Editing a minibinder against P2 phage tail completion protein R

Our target is P2 phage tail completion protein R (GpR), with this sequence: MSKLQCLTQFLKANLPERVWKTEFTSEMDEIQFIPAQKEVGLDQYQMLIQKFEAVIAWGRFPYRELDPRYIPLLINAWLAEQDNVLGESNLEQEPPSMTVDVDGETAVVVVTLSLAEPIVMKEDTLGIIPFEGKKWSIVDPQIGFAEHADIYRDVKDDN

We start from this minibinder: MPREFEELYRLNPEIYYELIEAMRKNDFSEFMRIFFRYYDEIFDPELRRLILRVLVYYVKLLRR

Every structure and every effect on binding here is a computed estimate, and none has been tested by experiment.

We begin with S29Q/R53K. The binder's Ser29, on helix 3, hydrogen-bonds to target Asp101, while its Arg53, on helix 4, forms salt bridges with target Asp29 and Glu30. Computed against the start, the pair is positive for binding, and we keep it. Gln29 reaches the backbone of target Asp101, and Lys53 retains the salt bridges while settling against target Asp29. The charge is unchanged, so the gain probably comes from fit, at either position.

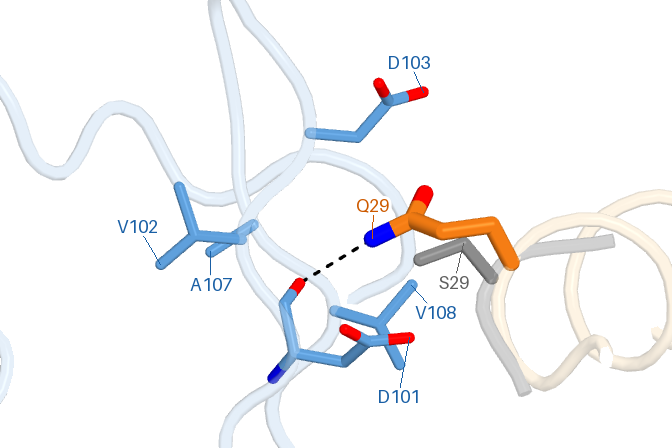
S29Q near target Asp101 and Asp103, with the old side chain gray, the new one orange and target residues blue. Throughout, dashed lines are the polar contacts of just the one model drawn; the description keeps to bonds found in a majority of the models.

Next is F35W/L55Q. Binder Phe35 only grazes target Thr25, as binder Leu55 does target Val55. Given these edits, the model would expect essentially unaltered binding, so the best design so far stands. Trp35 rests against Thr25, while Gln55 stays at the fringe of the interface. Both positions seem to have room for change, though opposing effects could be cancelling.

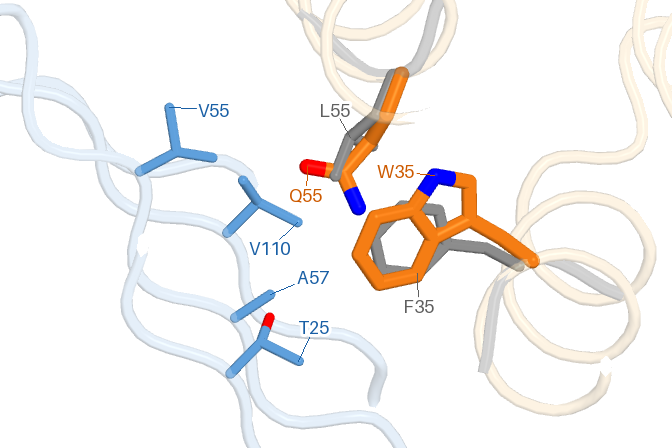
F35W/L55Q with target Thr25, Val55, Ala57 and Val110.

Now take L52T/K53R. Binder Leu52 lies against target Glu27 and Val55, and Lys53 pairs with target Asp29 and Glu30. Under these edits, predicted affinity moves sharply downward. Thr52 and Arg53 keep those partners, but binder Arg48 loses its salt bridge to Glu27. Perhaps the shorter, more polar threonine supports this part of helix 4 poorly, although restoring arginine may also cost something.

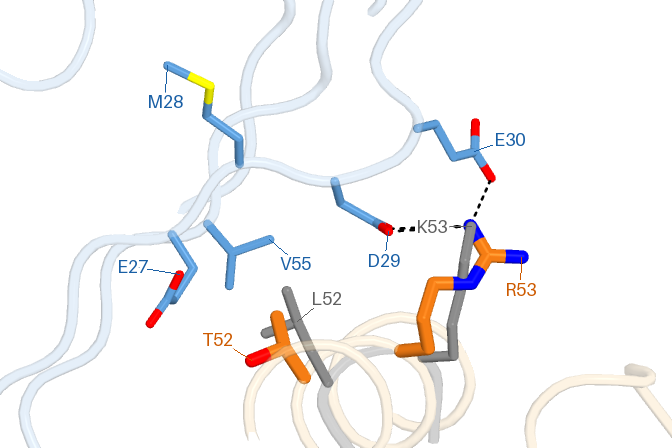
L52T/K53R with target Glu27, Asp29, Glu30 and Val55.

In Y39R/L52M, we replace binder Tyr39, which hydrogen-bonds to target Glu27 from helix 3, and Leu52, which touches the same glutamate. Against the best design so far, the computed effect on binding is negative. Arg39 forms a salt bridge with Glu27 and a hydrogen bond with target Thr25, and Met52 keeps leucine's partners. Binder Gln29 loses its packing against target Asp101, but the contacts offer no clear explanation.

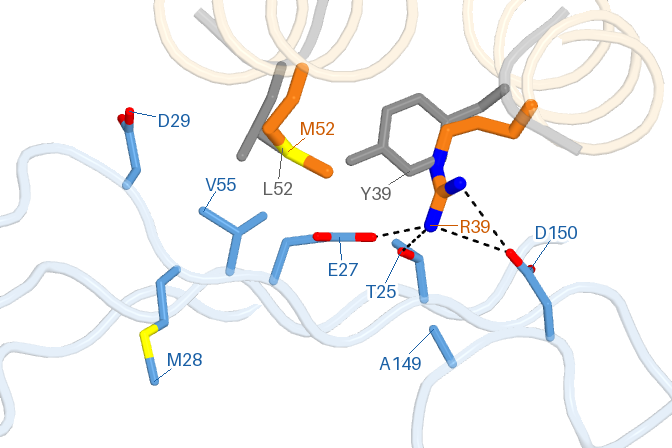
Y39R/L52M with target Thr25, Glu27 and Val55.

The next step is Q29N/R63I. Binder Gln29 bonds to the backbone of target Asp101, and Arg63, on helix 4, hydrogen-bonds to target Ser97, Thr99, Val110 and Thr112. Given this pair, the model would expect greatly diminished binding. Asn29 actually adds hydrogen bonds, including to the backbone of target Val102, whereas Ile63 hardly reaches the target. Losing the arginine's polar network is the likelier cause.

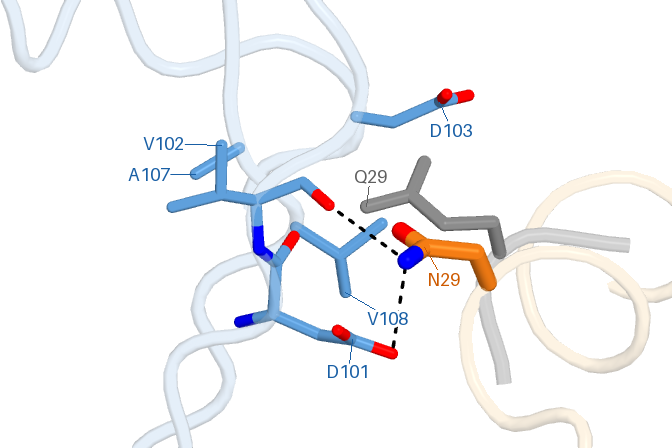
Q29N with target Asp101, Val102 and Asp103.

Consider F36M/L52I. Binder Phe36, on helix 3, nestles among target Glu23, Phe24, Thr25, Ala57, Trp58 and Gly59, while Leu52 meets target Glu27 and Val55. Under these edits, modelled affinity falls steeply, and the binder can no longer be placed reliably. Both replacements are hydrophobic, which suggests that shape matters at one or both sites.

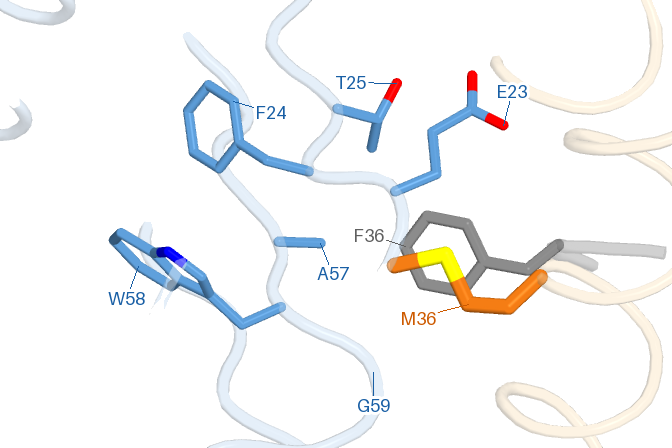
F36M with target Phe24, Thr25, Ala57 and Trp58.

Then comes M32V/L52V. Binder Met32, on helix 3, covers target Val108 and Val110, and Leu52 sits on target Glu27 and Val55. Computed against the best design so far, this is negative for binding. Val32 no longer reaches Val110, Val52 no longer reaches Val55, and binder Lys53 loses its salt bridge to target Glu30. The new side chains are probably too short to span the gap to the target's strands.

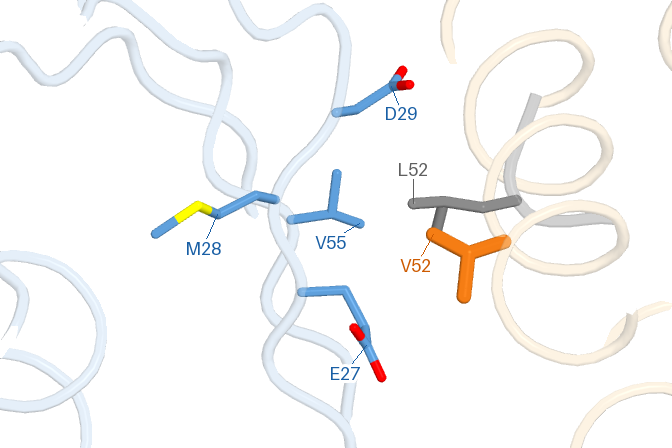
L52V with target Glu27, Asp29 and Val55.

With F36L/L55I, we change the binder's ring beside target Phe24 and Trp58, and the leucine that brushes target Val55. The model would expect much weaker binding. It finds no dependable arrangement for the complex, so we have no new contacts to read. Since position 55 took glutamine in an earlier pair without apparent harm, suspicion falls on the missing ring.

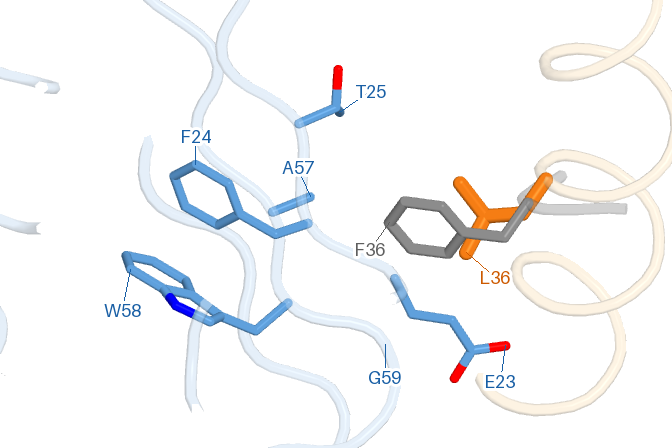
F36L laid onto the earlier design's pose, with target Phe24, Thr25 and Trp58.

Now F36H/R48Y alters that same binder phenylalanine along with Arg48, the helix 4 residue that forms a salt bridge with target Glu27. Predicted affinity moves far downward, and where the binder sits becomes uncertain. Histidine is smaller and more polar than phenylalanine, and tyrosine has no positive charge to offer the glutamate, so either edit could be responsible.

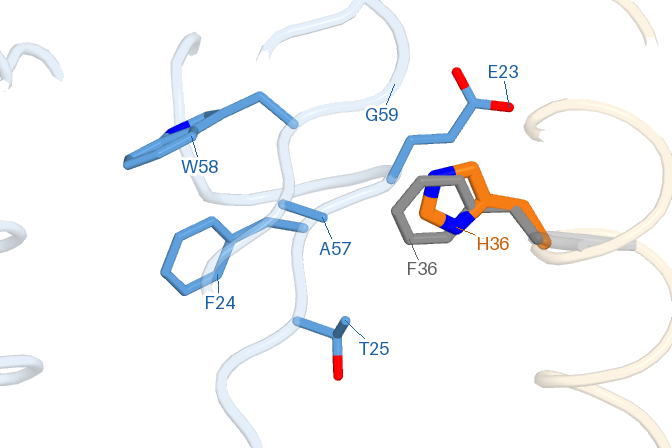
F36H laid onto the earlier design's pose, with target Phe24, Ala57 and Trp58.

We turn to Y39M/V56R. Binder Tyr39 hydrogen-bonds to target Glu27, and Val56, on helix 4, touches target Val55. Against the best design so far, the computed result is positive for binding, and both edits carry forward. Met39 stays against Glu27 without the hydrogen bond. Arg56 still touches Val55, extends to target Glu53, and forms salt bridges with target Asp29 and Glu30. A long, positive side chain plausibly suits this acidic patch, though we cannot separate its contribution from the methionine's.

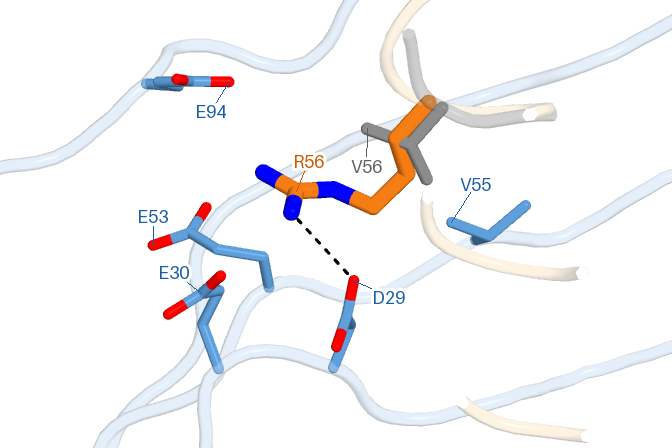
V56R with target Asp29, Glu30, Glu53 and Val55.

On that design we try Q29R/R49Y. Binder Gln29 hydrogen-bonds to both the backbone and side chain of target Asp101, while Arg49, on helix 4, only skims target Asp29. Given these edits, expected binding is greatly diminished. Arg29 trades those hydrogen bonds for a salt bridge with target Asp103, and Tyr49 makes little contact. The trade may be a poor one, and removing a positive charge near the acidic patch may hurt as well.

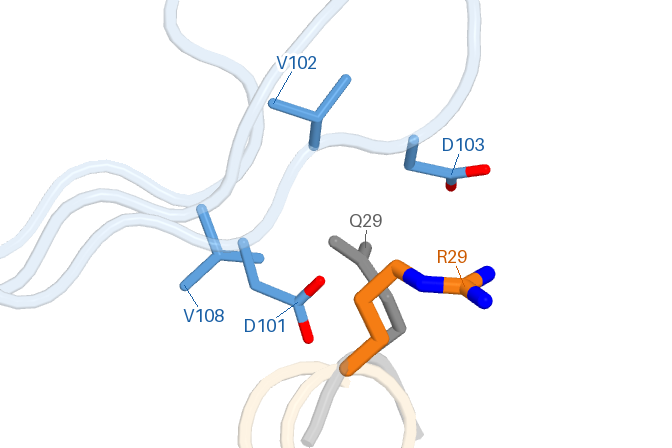
Q29R with target Asp101 and Asp103.

Next, F36L/R63V replaces the binder's ring over target Glu23 to Thr25 and Ala57 to Gly59, and its arginine bonded to target Ser97, Thr99 and Thr112. Under this pair, predicted affinity drops a long way. Leu36 touches only Glu23 and Thr25, Val63 has no lasting contact, and binder Gln29, Phe35 and Val59 all lose interactions. Both helices seem to loosen their hold.

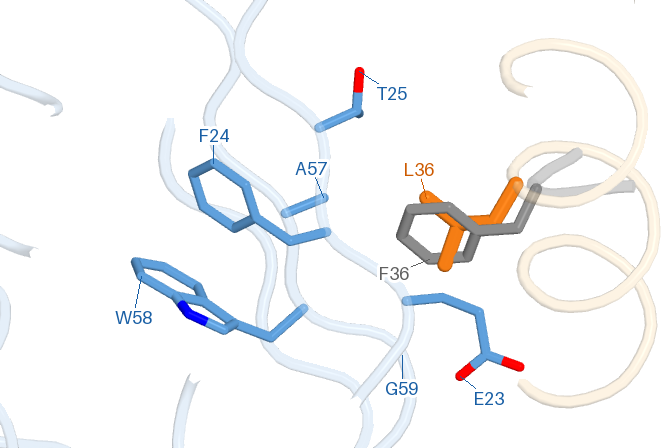
F36L with target Glu23, Thr25, Ala57 and Trp58.

In M32Y/K53Y, tyrosines replace binder Met32, on target Val108 and Val110, and Lys53, paired with target Asp29 and Glu30. The computed comparison with the best design so far is negative for binding. Tyr32 hydrogen-bonds to target Glu23 and Thr25, but binder Phe36 loses touch with target Phe24, Thr25 and Ala57. Tyr53 gives up the salt bridges. Crowding of Phe36 and the lost charge are both plausible causes.

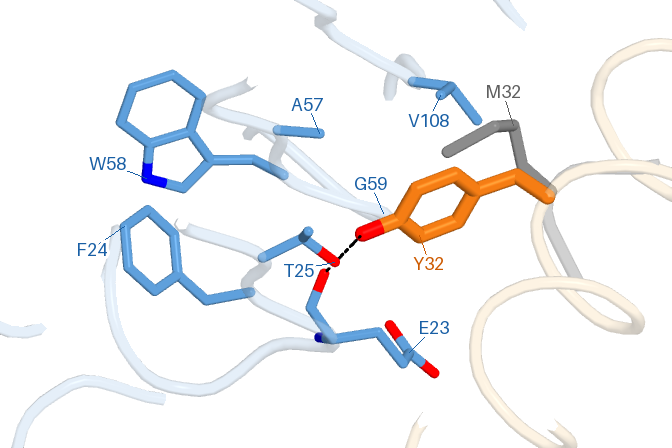
M32Y with target Glu23, Thr25, Ala57 and Val108.

Now take F35Y/L55M. Binder Phe35 at this point rests on target Thr25, while Leu55 scarcely meets target Val55. Given these edits, the model would expect improved binding, and we keep them. Tyr35 adds a hydrogen bond to Thr25, and Met55 lies across target Val55 and Val110. Binder Phe28 and Met32 let go of Val110, while Arg63 bonds to its backbone. The added hydroxyl and the flexible, nonpolar methionine may each make use of surface that was only loosely engaged.

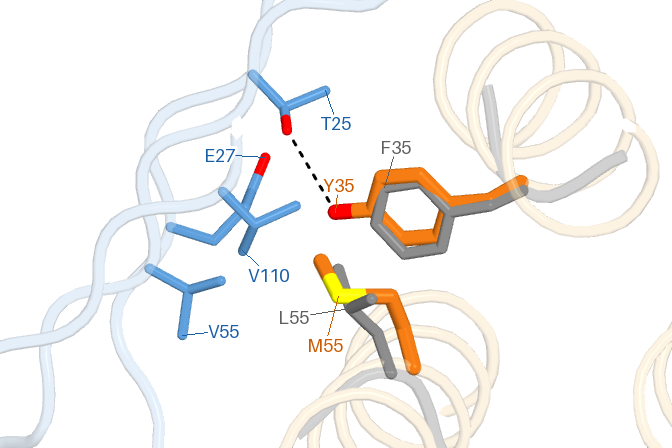
F35Y/L55M with target Thr25, Val55 and Val110.

From there we try F28M/K53R. Binder Phe28, on helix 3, touches target Asp101 and Val108, and Lys53 bridges target Asp29 and Glu30. Under these edits, modelled affinity moves downward. Met28 adds contact with target Thr99 and Val110, but Arg53 misses Glu30, and binder Tyr35 and Met39 part from target Thr25 and Glu27. Helix 3 may be shifting, gaining at one end and losing at the other.

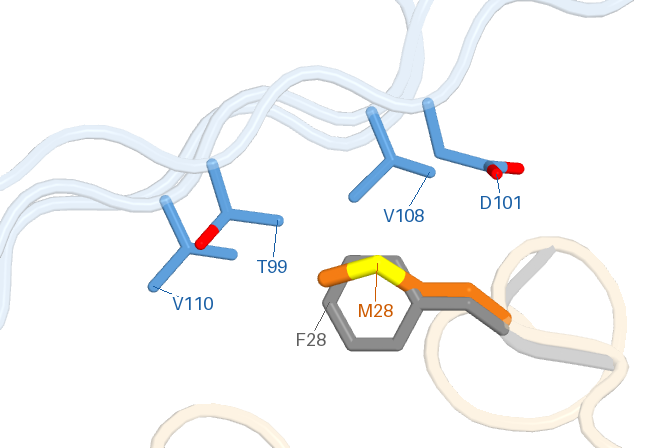
F28M with the old binder laid onto the new pose, beside target Thr99, Asp101, Val108 and Val110.

The step L52Y/K53S changes binder neighbours: Leu52, against target Glu27, Asp29 and Val55, and Lys53, with its salt bridges. Computed against the best design so far, it is strongly negative for binding, and no trustworthy placement emerges. Tyrosine may be too bulky for the leucine's space, and serine has neither the reach nor the charge of lysine.

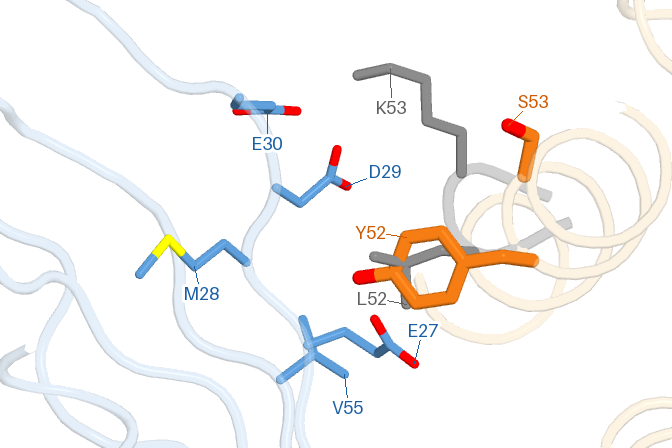
L52Y/K53S with target Glu27, Asp29, Glu30 and Val55.

With L52Q/K53Q, the binder's leucine on target Val55 and its lysine at the acidic patch both become glutamine. The model would expect far weaker binding, and again leaves the binder's position unresolved. Glutamine roughly preserves length, so the likely trouble is the loss of a nonpolar surface, a positive charge, or both.

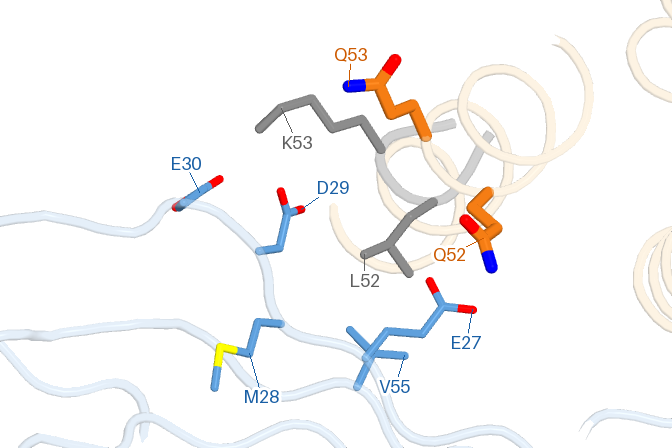
L52Q/K53Q with target Glu27, Asp29, Glu30 and Val55.

Consider Q29F/F36Y. Binder Gln29 hydrogen-bonds to target Asp101, and Phe36 occupies its site by target Phe24 and Trp58. Under these edits, predicted affinity falls sharply. Phe29 touches target Asp103 and Val108 but forfeits the hydrogen bonds. Tyr36 bonds to target Thr25 and the backbone of Ala57 while leaving Trp58, and binder Tyr35 loses its hold on Thr25. The tyrosines may be competing, though the loss at position 29 could matter as much.

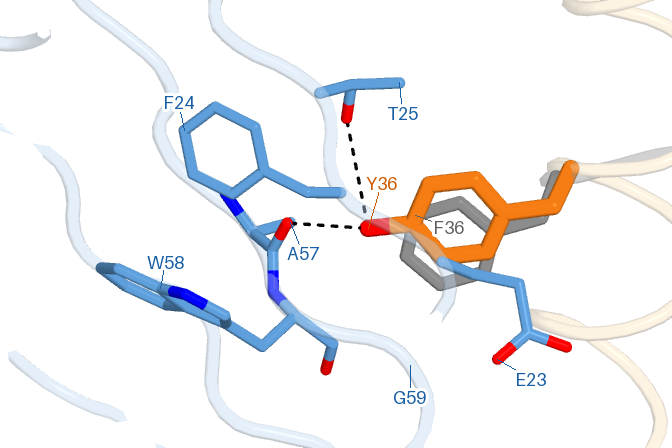
F36Y with target Thr25, Ala57 and Trp58.

The best design overall therefore carries S29Q/F35Y/Y39M/R53K/L55M/V56R and is predicted to bind far better than the start, with a confidently modelled interface. Its sequence is: MPREFEELYRLNPEIYYELIEAMRKNDFQEFMRIYFRYMDEIFDPELRRLILKVMRYYVKLLRR

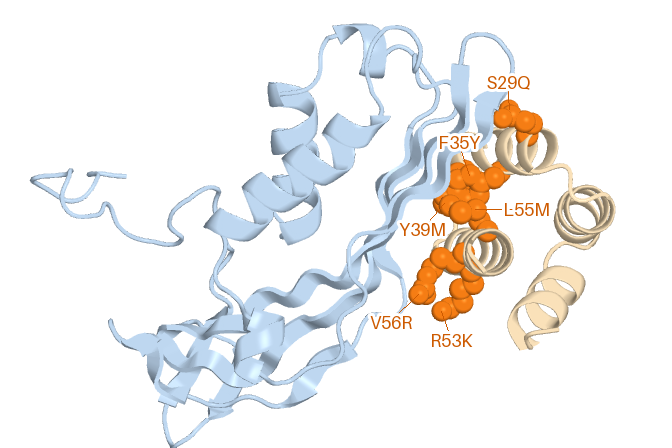
The whole final complex, with the target pale blue, the binder pale orange and side chains that differ from the start as orange spheres.

So what does this target want? Because the edits came in pairs, the preference at any one position is an inference. On the binder's helix 3, the predictions favor phenylalanine at 36, against target Phe24 and Trp58; every pair that replaces it fares far worse. They favor glutamine at 29 and tyrosine at 35, hydrogen-bonding to target Asp101 and Thr25, with nonpolar packing from binder Phe28, Met32 and Met39.

On helix 4, they favor leucine at 52, with Met55 and Val59 completing the cover over target Val55 and Val110. They also favor positive side chains, the binder's Arg48, Lys53 and Arg56, facing target Glu27, Asp29 and Glu30, and arginine at 63 for hydrogen bonds around target Ser97, Thr99 and Thr112.

The predictions argue against reshaping binder positions 36 and 52, even conservatively, against removing the charge at 53, and against short nonpolar residues at 63. They also caution against adding a hydrogen bond or salt bridge at the expense of contacts the binder already makes.